A minibinder against an Azospirillum ribbon-helix-helix protein

The target was a ribbon-helix-helix domain-containing protein from an Azospirillum species, possibly just one domain of it. The site combined strand residues with a neighbouring stretch of helix, loop and helix.

Target sequence: MHTGITDLPAPVDTTIRNVTIRGMRTSMRLENEYWDALDEASEKLGTTWGELLNRICTAAQQHHPDLSYSRAVRVWAVRWFRDQVADAERRARRRAAAQ

Starting binder, 85 residues: SLSPEYRRLVEKIVEAVKETLGFSEENLEEVREIIRDLMKMAVIPKKMGFEVNGYSFKIELKEDYAILRIRKFGEKEWKELIVPR

Backbone model:
């Protein structure tokens, strides 16, 4: 019950992944929670995590050219999970209404 | 450049990939170059990931060994291999 805002594990683990973005091989370091989110999202979207990152970063450069790739990816991941929570809440309400 | 210890580790990982997957020499060279690039960073990461030829790879460095994880796109299960350092 105490898995809340004060329950951040220490140390915060990161992973670096090699990915191709706009035809350029690059490395990105993110906290593992973000990689977990991207892995889950890519599986649900039917694509590889590398192609997902490529799409996120390409779109970000087009619309927010001063935003770093890693920042864009983190924002995307948070928005993805917020949308997943909203979808789950809608499903739960439909199940309750169906009795 | 890589230390001799890390050069040997890279080659051990590439050999483990070769023994596990029927990769062409071109795909194996891609794996080698990616791992070398990751291990040339100023702070060598303990956890690394990449994709080659429709497979996802994860490497976790421990004190005396590396854990190599391999999964084909679309599959649920990861294959784990222990690579001595």
């Amino acid at each position: 019950m105490h898995t809340g805002i004060t329950d951040l594990p220490a140390p915060v683990d990161t992973t670096i992944r090699n990915v191709t973005i706009r035809g350029m091989r690059t490395s990105m370091r993110l906290e593992n929670e973000y990689w977990d989110a991207l892995d889950e999202a890519s599986e649900k979207l039917g694509t590889t995590w590398g192609e997902l990152l490529n799409r996120i970063c390409t779109a970000a450069q087009q619309h927010h050219p001063d935003l770093s790739y890693s920042r864009a990816v983190r924002v995307w991941a948070v928005r993805w999970f917020r949308d997943q929570v909203a979808d789950a809440e809608r499903r739960a309400r439909r199940r309750a209404a169906a009795q | 450049s890589l230390s001799p210890e890390y050069r040997r580790l890279v080659e051990k990982i590439v050999e483990a990939v070769k023994e596990t997957l029927g990769f062409s020499e071109e795909n194996l060279e891609e794996v080698r170059e990616i791992i070398r690039d990751l291990m040339k960073m100023a702070v060598i990461p303990k956890k690394m990931g990449f994709e080659v030829n429709g497979y996802s790879f994860k490497i976790e460095l421990k004190e005396d060994y590396a854990i190599l994880r391999i999964r084909k796109f679309g599959e649920k299960e990861w294959k784990e291999l222990i690579v001595p350092r």

The structures and binding effects, however plausible, were all computed rather than measured. At the outset, the binder's first strand paired with the backbone of target I16 and N18, its second helix lay across target I16, N18 and R25, and its sheet and a loop reached toward target E43 and G46 to G50. All substitutions were in the binder, each mutant being built on and compared with the best design so far, called the template.

1. F50W enlarged a first-strand residue that only grazed target N18 and W49. Predicted binding dropped sharply relative to the template. No reliable pose emerged, and the faint original contacts did not explain the loss.

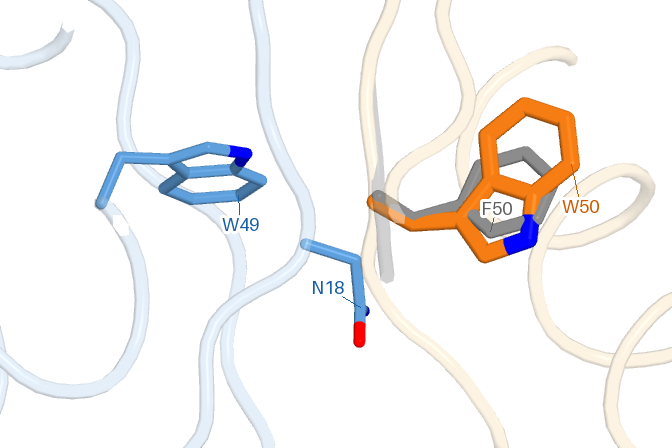
F50W beside target N18 and W49, with the old side chain gray, the new one orange and target residues blue. Only one of the repeated predictions is pictured each time, with dashes for its possible hydrogen bonds; only those that persist from model to model count as bonds in the text.

2. I34V shortened a second-helix residue lying against target N18 and R25, while G49V added a side chain to a first-strand glycine that hydrogen-bonded to the backbone of target I16 and N18. The mutant was expected to grip more tightly and became the template. Binder V34 kept both partners, and binder V49 packed against target R17, retaining the backbone bond to N18 but not I16. Binder E51 gained a backbone bond to target R25, while binder K47 lost its salt bridge to target D13. Valine suits strands and may have steadied this edge, though neither substitution was tested alone.

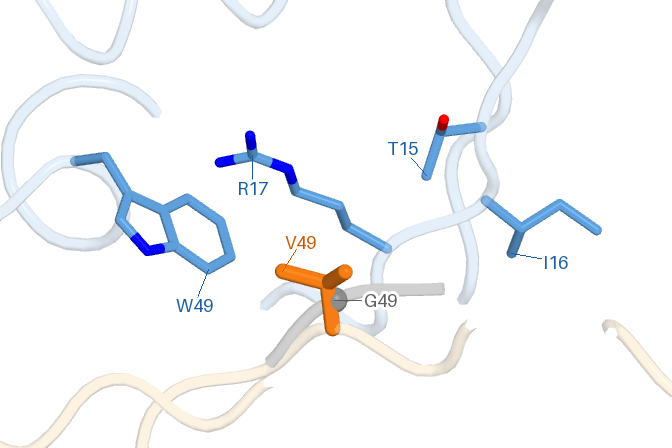
G49V with target T15, I16, R17 and W49.

3. F73L replaced a loop phenylalanine resting on target G46, T47 and T48. With leucine there, predicted affinity was much lower. The model found no convincing complex, perhaps because a smaller, branched side chain could not cover this loop as a flat ring did.

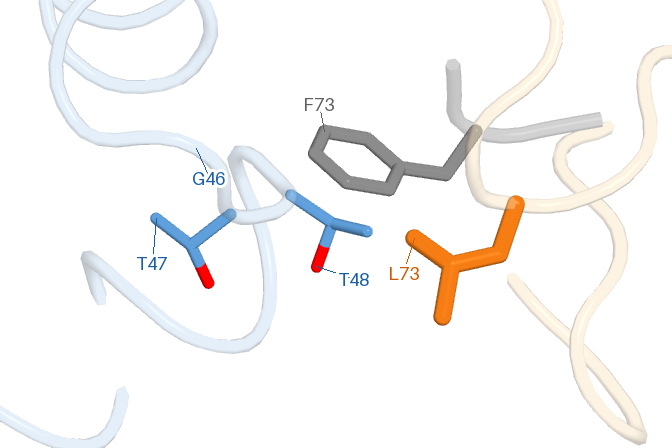
F73L with target G46, T47 and T48.

4. F73Y added a hydroxyl to that same ring over target G46, T47 and T48. The computed outcome was a decline in binding. Tyrosine kept the packing and added hydrogen bonds to the backbone of target G46 and T47, which possibly failed to repay the cost of stripping water from the hydroxyl.

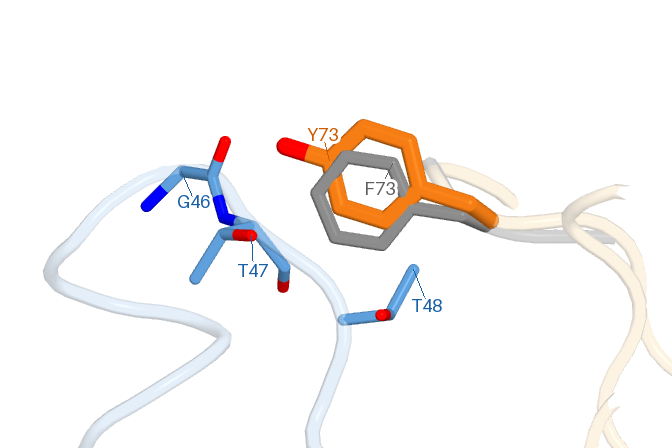
F73Y with target G46, T47 and T48.

5. F50V and V52W altered two first-strand residues, the former brushing target N18, R25 and W49, the latter only R25. Modelled engagement faded greatly. The mutant had no dependable pose; redistributing bulk might have disturbed the binder's own packing, but the contacts gave no clear answer.

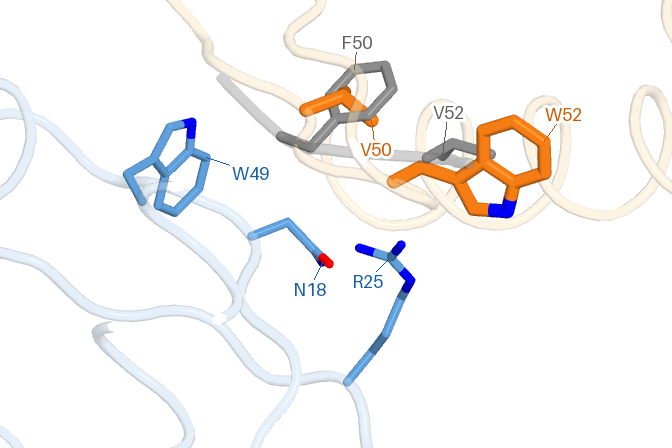
F50V and V52W overlaid on the template's pose, with target N18, R25 and W49.

6. K47R and E51H both fell in the first strand. Binder K47 hardly reached target I16, whereas binder E51 packed against target T48 and W49 and hydrogen-bonded to both, as well as to the backbone of W49 and G50. By the model's estimate, binding moved far downward. No pose was trustworthy. Histidine probably could not reproduce the carboxylate's network, although K47R may have contributed.

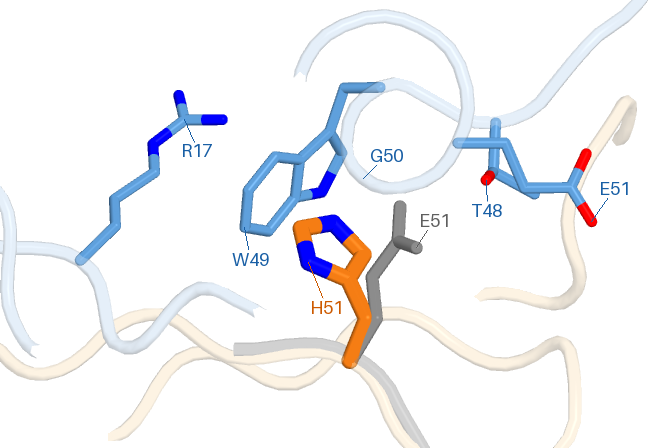
E51H overlaid on the template's pose, with target R17, T48, W49, G50 and E51.

7. M41F changed a loop residue touching target I16, and E51R reversed the charge held against target T48, W49 and G50. The predicted grip was much looser than the template's. The binder could not be placed with confidence. Backbone amides at the start of a helix favor an acceptor, so arginine seemed a poor match, but its effect was not separated from the phenylalanine's.

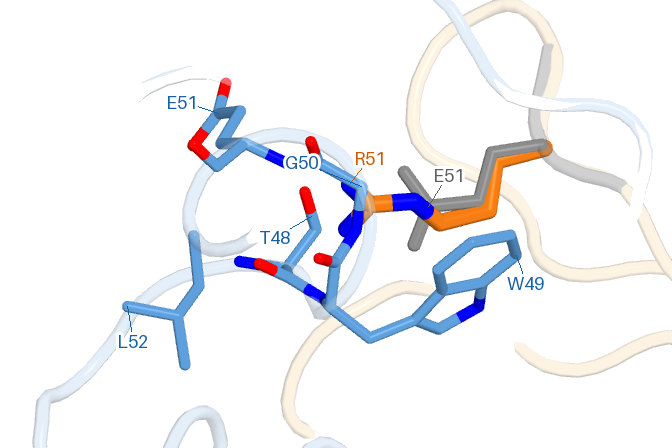
E51R overlaid on the template's pose, with target T48, W49, G50, E51 and L52.

8. E19K changed a first-helix residue with no lasting target contact, and R71K changed a third-strand residue salt-bridged to target E43. Computed affinity was essentially unchanged, and the template stayed. Neither lysine held a steady contact, suggesting that the bridge was dispensable, unless E19K offset its loss.

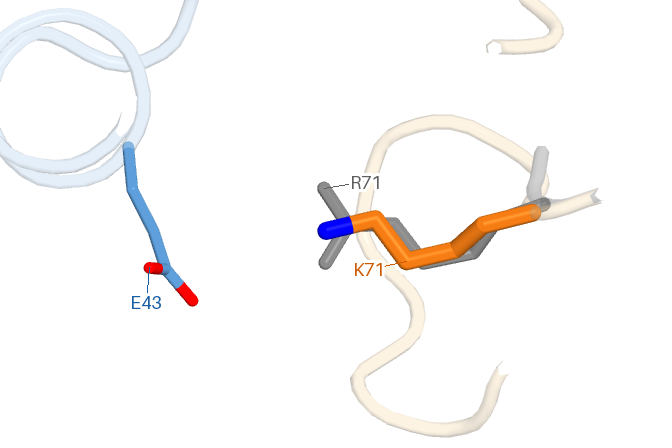
R71K with target E43.

9. L38K introduced a charge where the second helix packed against target N18. The predicted result was a steep decline in binding. No credible pose remained, plausibly because lysine was costly to bury there and would have approached the positive target R17.

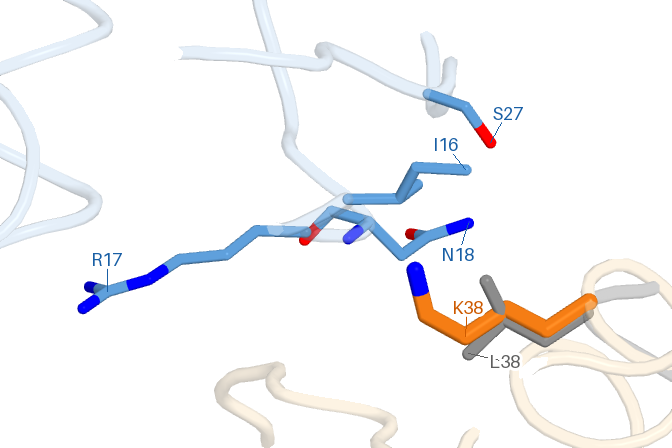
L38K overlaid on the template's pose, with target I16, R17, N18 and S27.

10. V34R replaced the valine against target N18 and R25, and E51Q neutralized the glutamate bonded to target T48, W49 and G50. Engagement fell away markedly in the prediction. The model settled on no clear arrangement. Repulsion from target R25 or weaker hydrogen bonds from glutamine could each have been responsible.

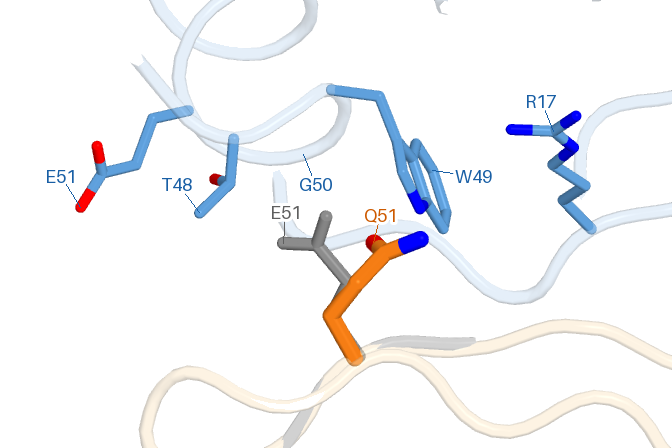
E51Q overlaid on the template's pose, with target R17, T48, W49, G50 and E51.

11. V34K again changed the residue facing target N18 and R25, while M41L changed the one touching target I16. Modelled binding went sharply down. The pose was again unresolved. A positive charge beside target R25 was a suspect shared with V34R, though the branched leucine might also have fitted poorly.

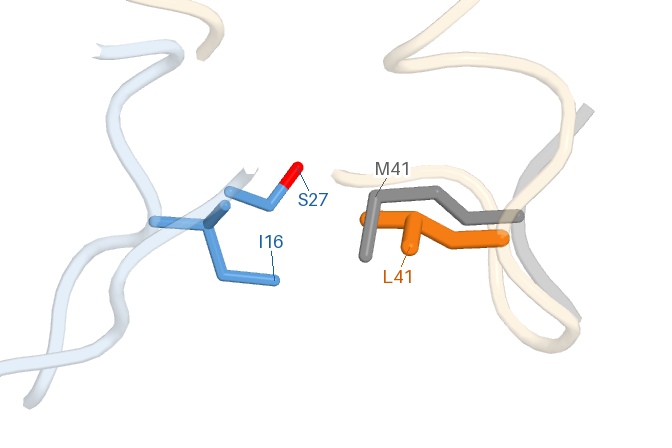
M41L overlaid on the template's pose, with target I16 and S27.

12. F50W enlarged the ring skimming target N18, R25 and W49, and S56T added a methyl to a second-strand serine hydrogen-bonded to target W49. This mutant was predicted to hold on more tightly and became the template. Binder W50 packed against target N18, binder T56 kept the hydrogen bond, and both T56 and binder V49 now packed against target W49. Since F50W alone had fared badly in the starting design, its effect apparently depended on S56T, the earlier valines, or both.

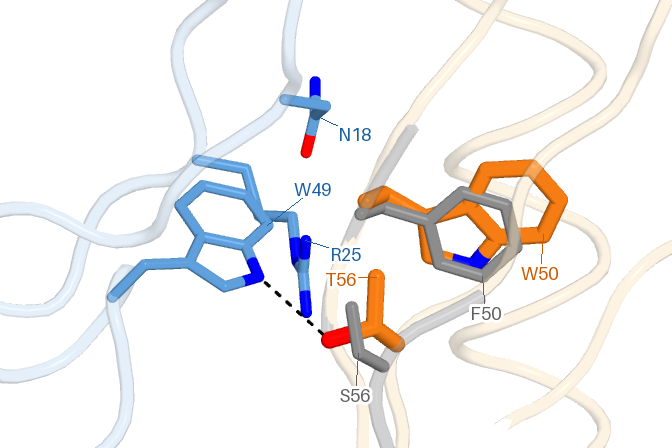
F50W and S56T with target N18, R25 and W49.

13. V49S replaced the valine that packed against target R17 and W49 and paired with N18, while F73E replaced the ring on target G46, T47 and T48. With both in the sequence, expected affinity was far lower. The binder took a different pose, its S49 pairing with the backbone of target R25 and S27, and its E73 bonding to target S68 and R71. Losing two nonpolar contacts probably undermined the original arrangement.

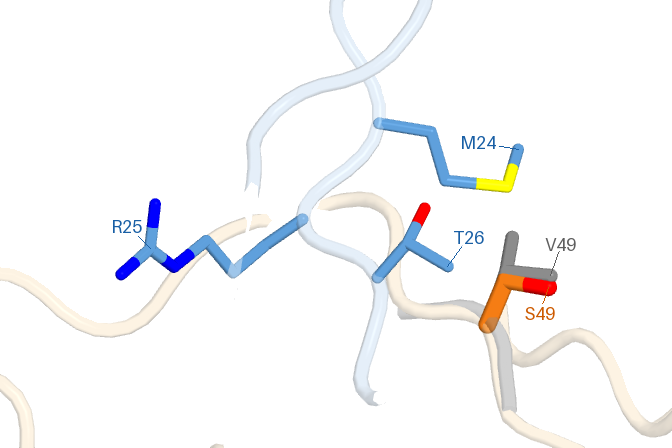
V49S with target M24, R25 and T26, the old binder laid onto the new pose.

14. V49A trimmed the side chain against target R17 and W49, and E51Q removed the charge facing target T48, W49 and G50. The computed outcome was a large decline in binding. Binder A49 still touched target R17 and regained the backbone bond to I16. Binder Q51, however, lost the hydrogen bonds to target T48, W49 and G50, and binder T56 lost its bond to target W49. Extra strand pairing apparently could not replace that network, though the two substitutions' shares were unknown.

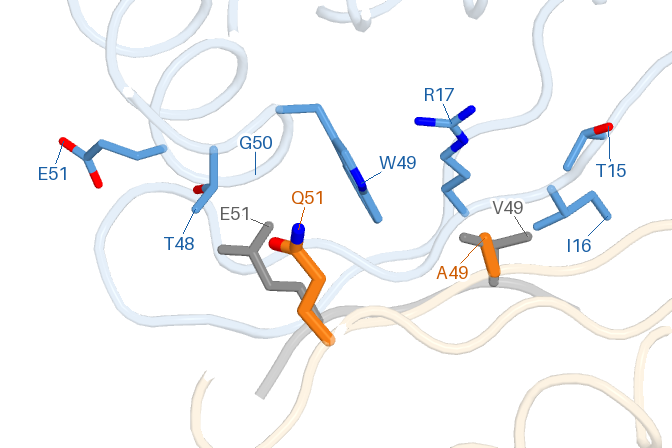
E51Q and V49A with target T15, I16, R17, T48, W49, G50 and E51.

15. P45I changed a loop proline lying against target I16, and W50S removed the ring against target N18. Predicted engagement weakened severely. No well-defined complex formed in the model, perhaps because the loop lost rigidity or the small serine left a cavity.

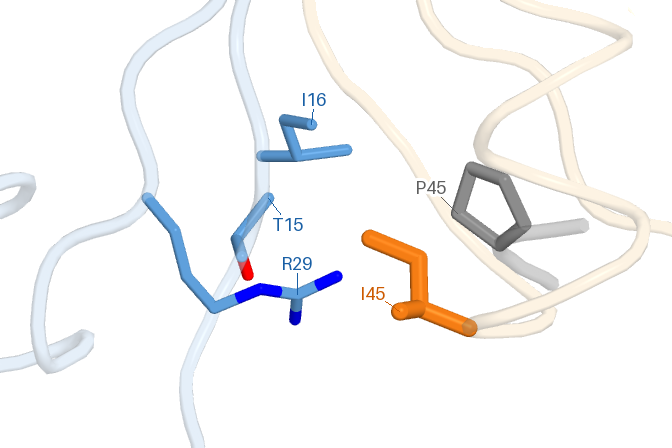
P45I overlaid on the template's pose, with target T15, I16 and R29.

16. E30D shortened a second-helix glutamate salt-bridged to target R25, and E51D shortened the one bonded to target T48, W49 and G50. According to the model, binding moved steeply downward. No pose could be trusted even though both charges were preserved, suggesting that reach mattered at one or both positions.

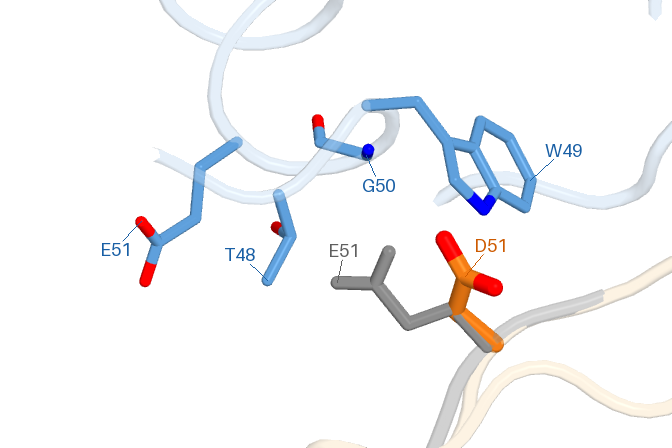
E51D overlaid on the template's pose, with target T48, W49, G50 and E51.

17. L38F enlarged the second-helix leucine, which by then touched target I16 and N18. The mutant was expected to grip more tightly and became the template. Binder F38 retained both contacts and added target R17, although binder V49 no longer packed against target W49. The broad, uncharged ring probably covered the target strand more fully than leucine, without lysine's burial cost.

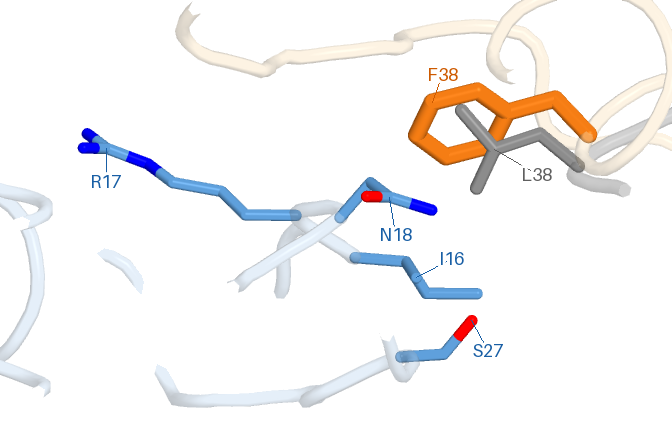
L38F with target I16, R17, N18 and S27.

The best design overall carried I34V, L38F, G49V, F50W and S56T. It had a confidently modelled interface and was predicted to bind far better than the starting binder.

Final sequence: SLSPEYRRLVEKIVEAVKETLGFSEENLEEVREVIRDFMKMAVIPKKMVWEVNGYTFKIELKEDYAILRIRKFGEKEWKELIVPR

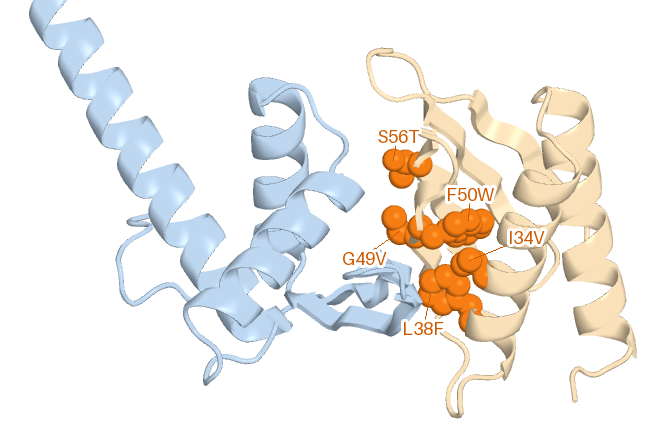
The final complex, with the target pale blue, the binder pale orange and side chains differing from the start as orange spheres.

Along the target's I16, R17, N18 and R25, the predictions favored nonpolar cover from binder V34, F38, M41 and V49, with backbone pairing to target N18 and binder E30 bridging to target R25. Phenylalanine was the best residue tried at binder position 38. Positive charge was disfavored there and probably at position 34. Binder position 50 appeared to need an aromatic ring, with tryptophan favored only in combination.

Around target T48, W49 and G50, the predictions favored a full-length glutamate at binder position 51, supported by binder T56. Every mutant lacking that glutamate fared far worse, although each carried a second substitution. Over target G46 to T48, binder position 73 did best with phenylalanine, and even tyrosine was a step down. The salt bridge from binder R71 to target E43 seemed optional. The things to avoid were disturbing the glutamate's network and trading nonpolar cover for polar groups, even ones that made new hydrogen bonds.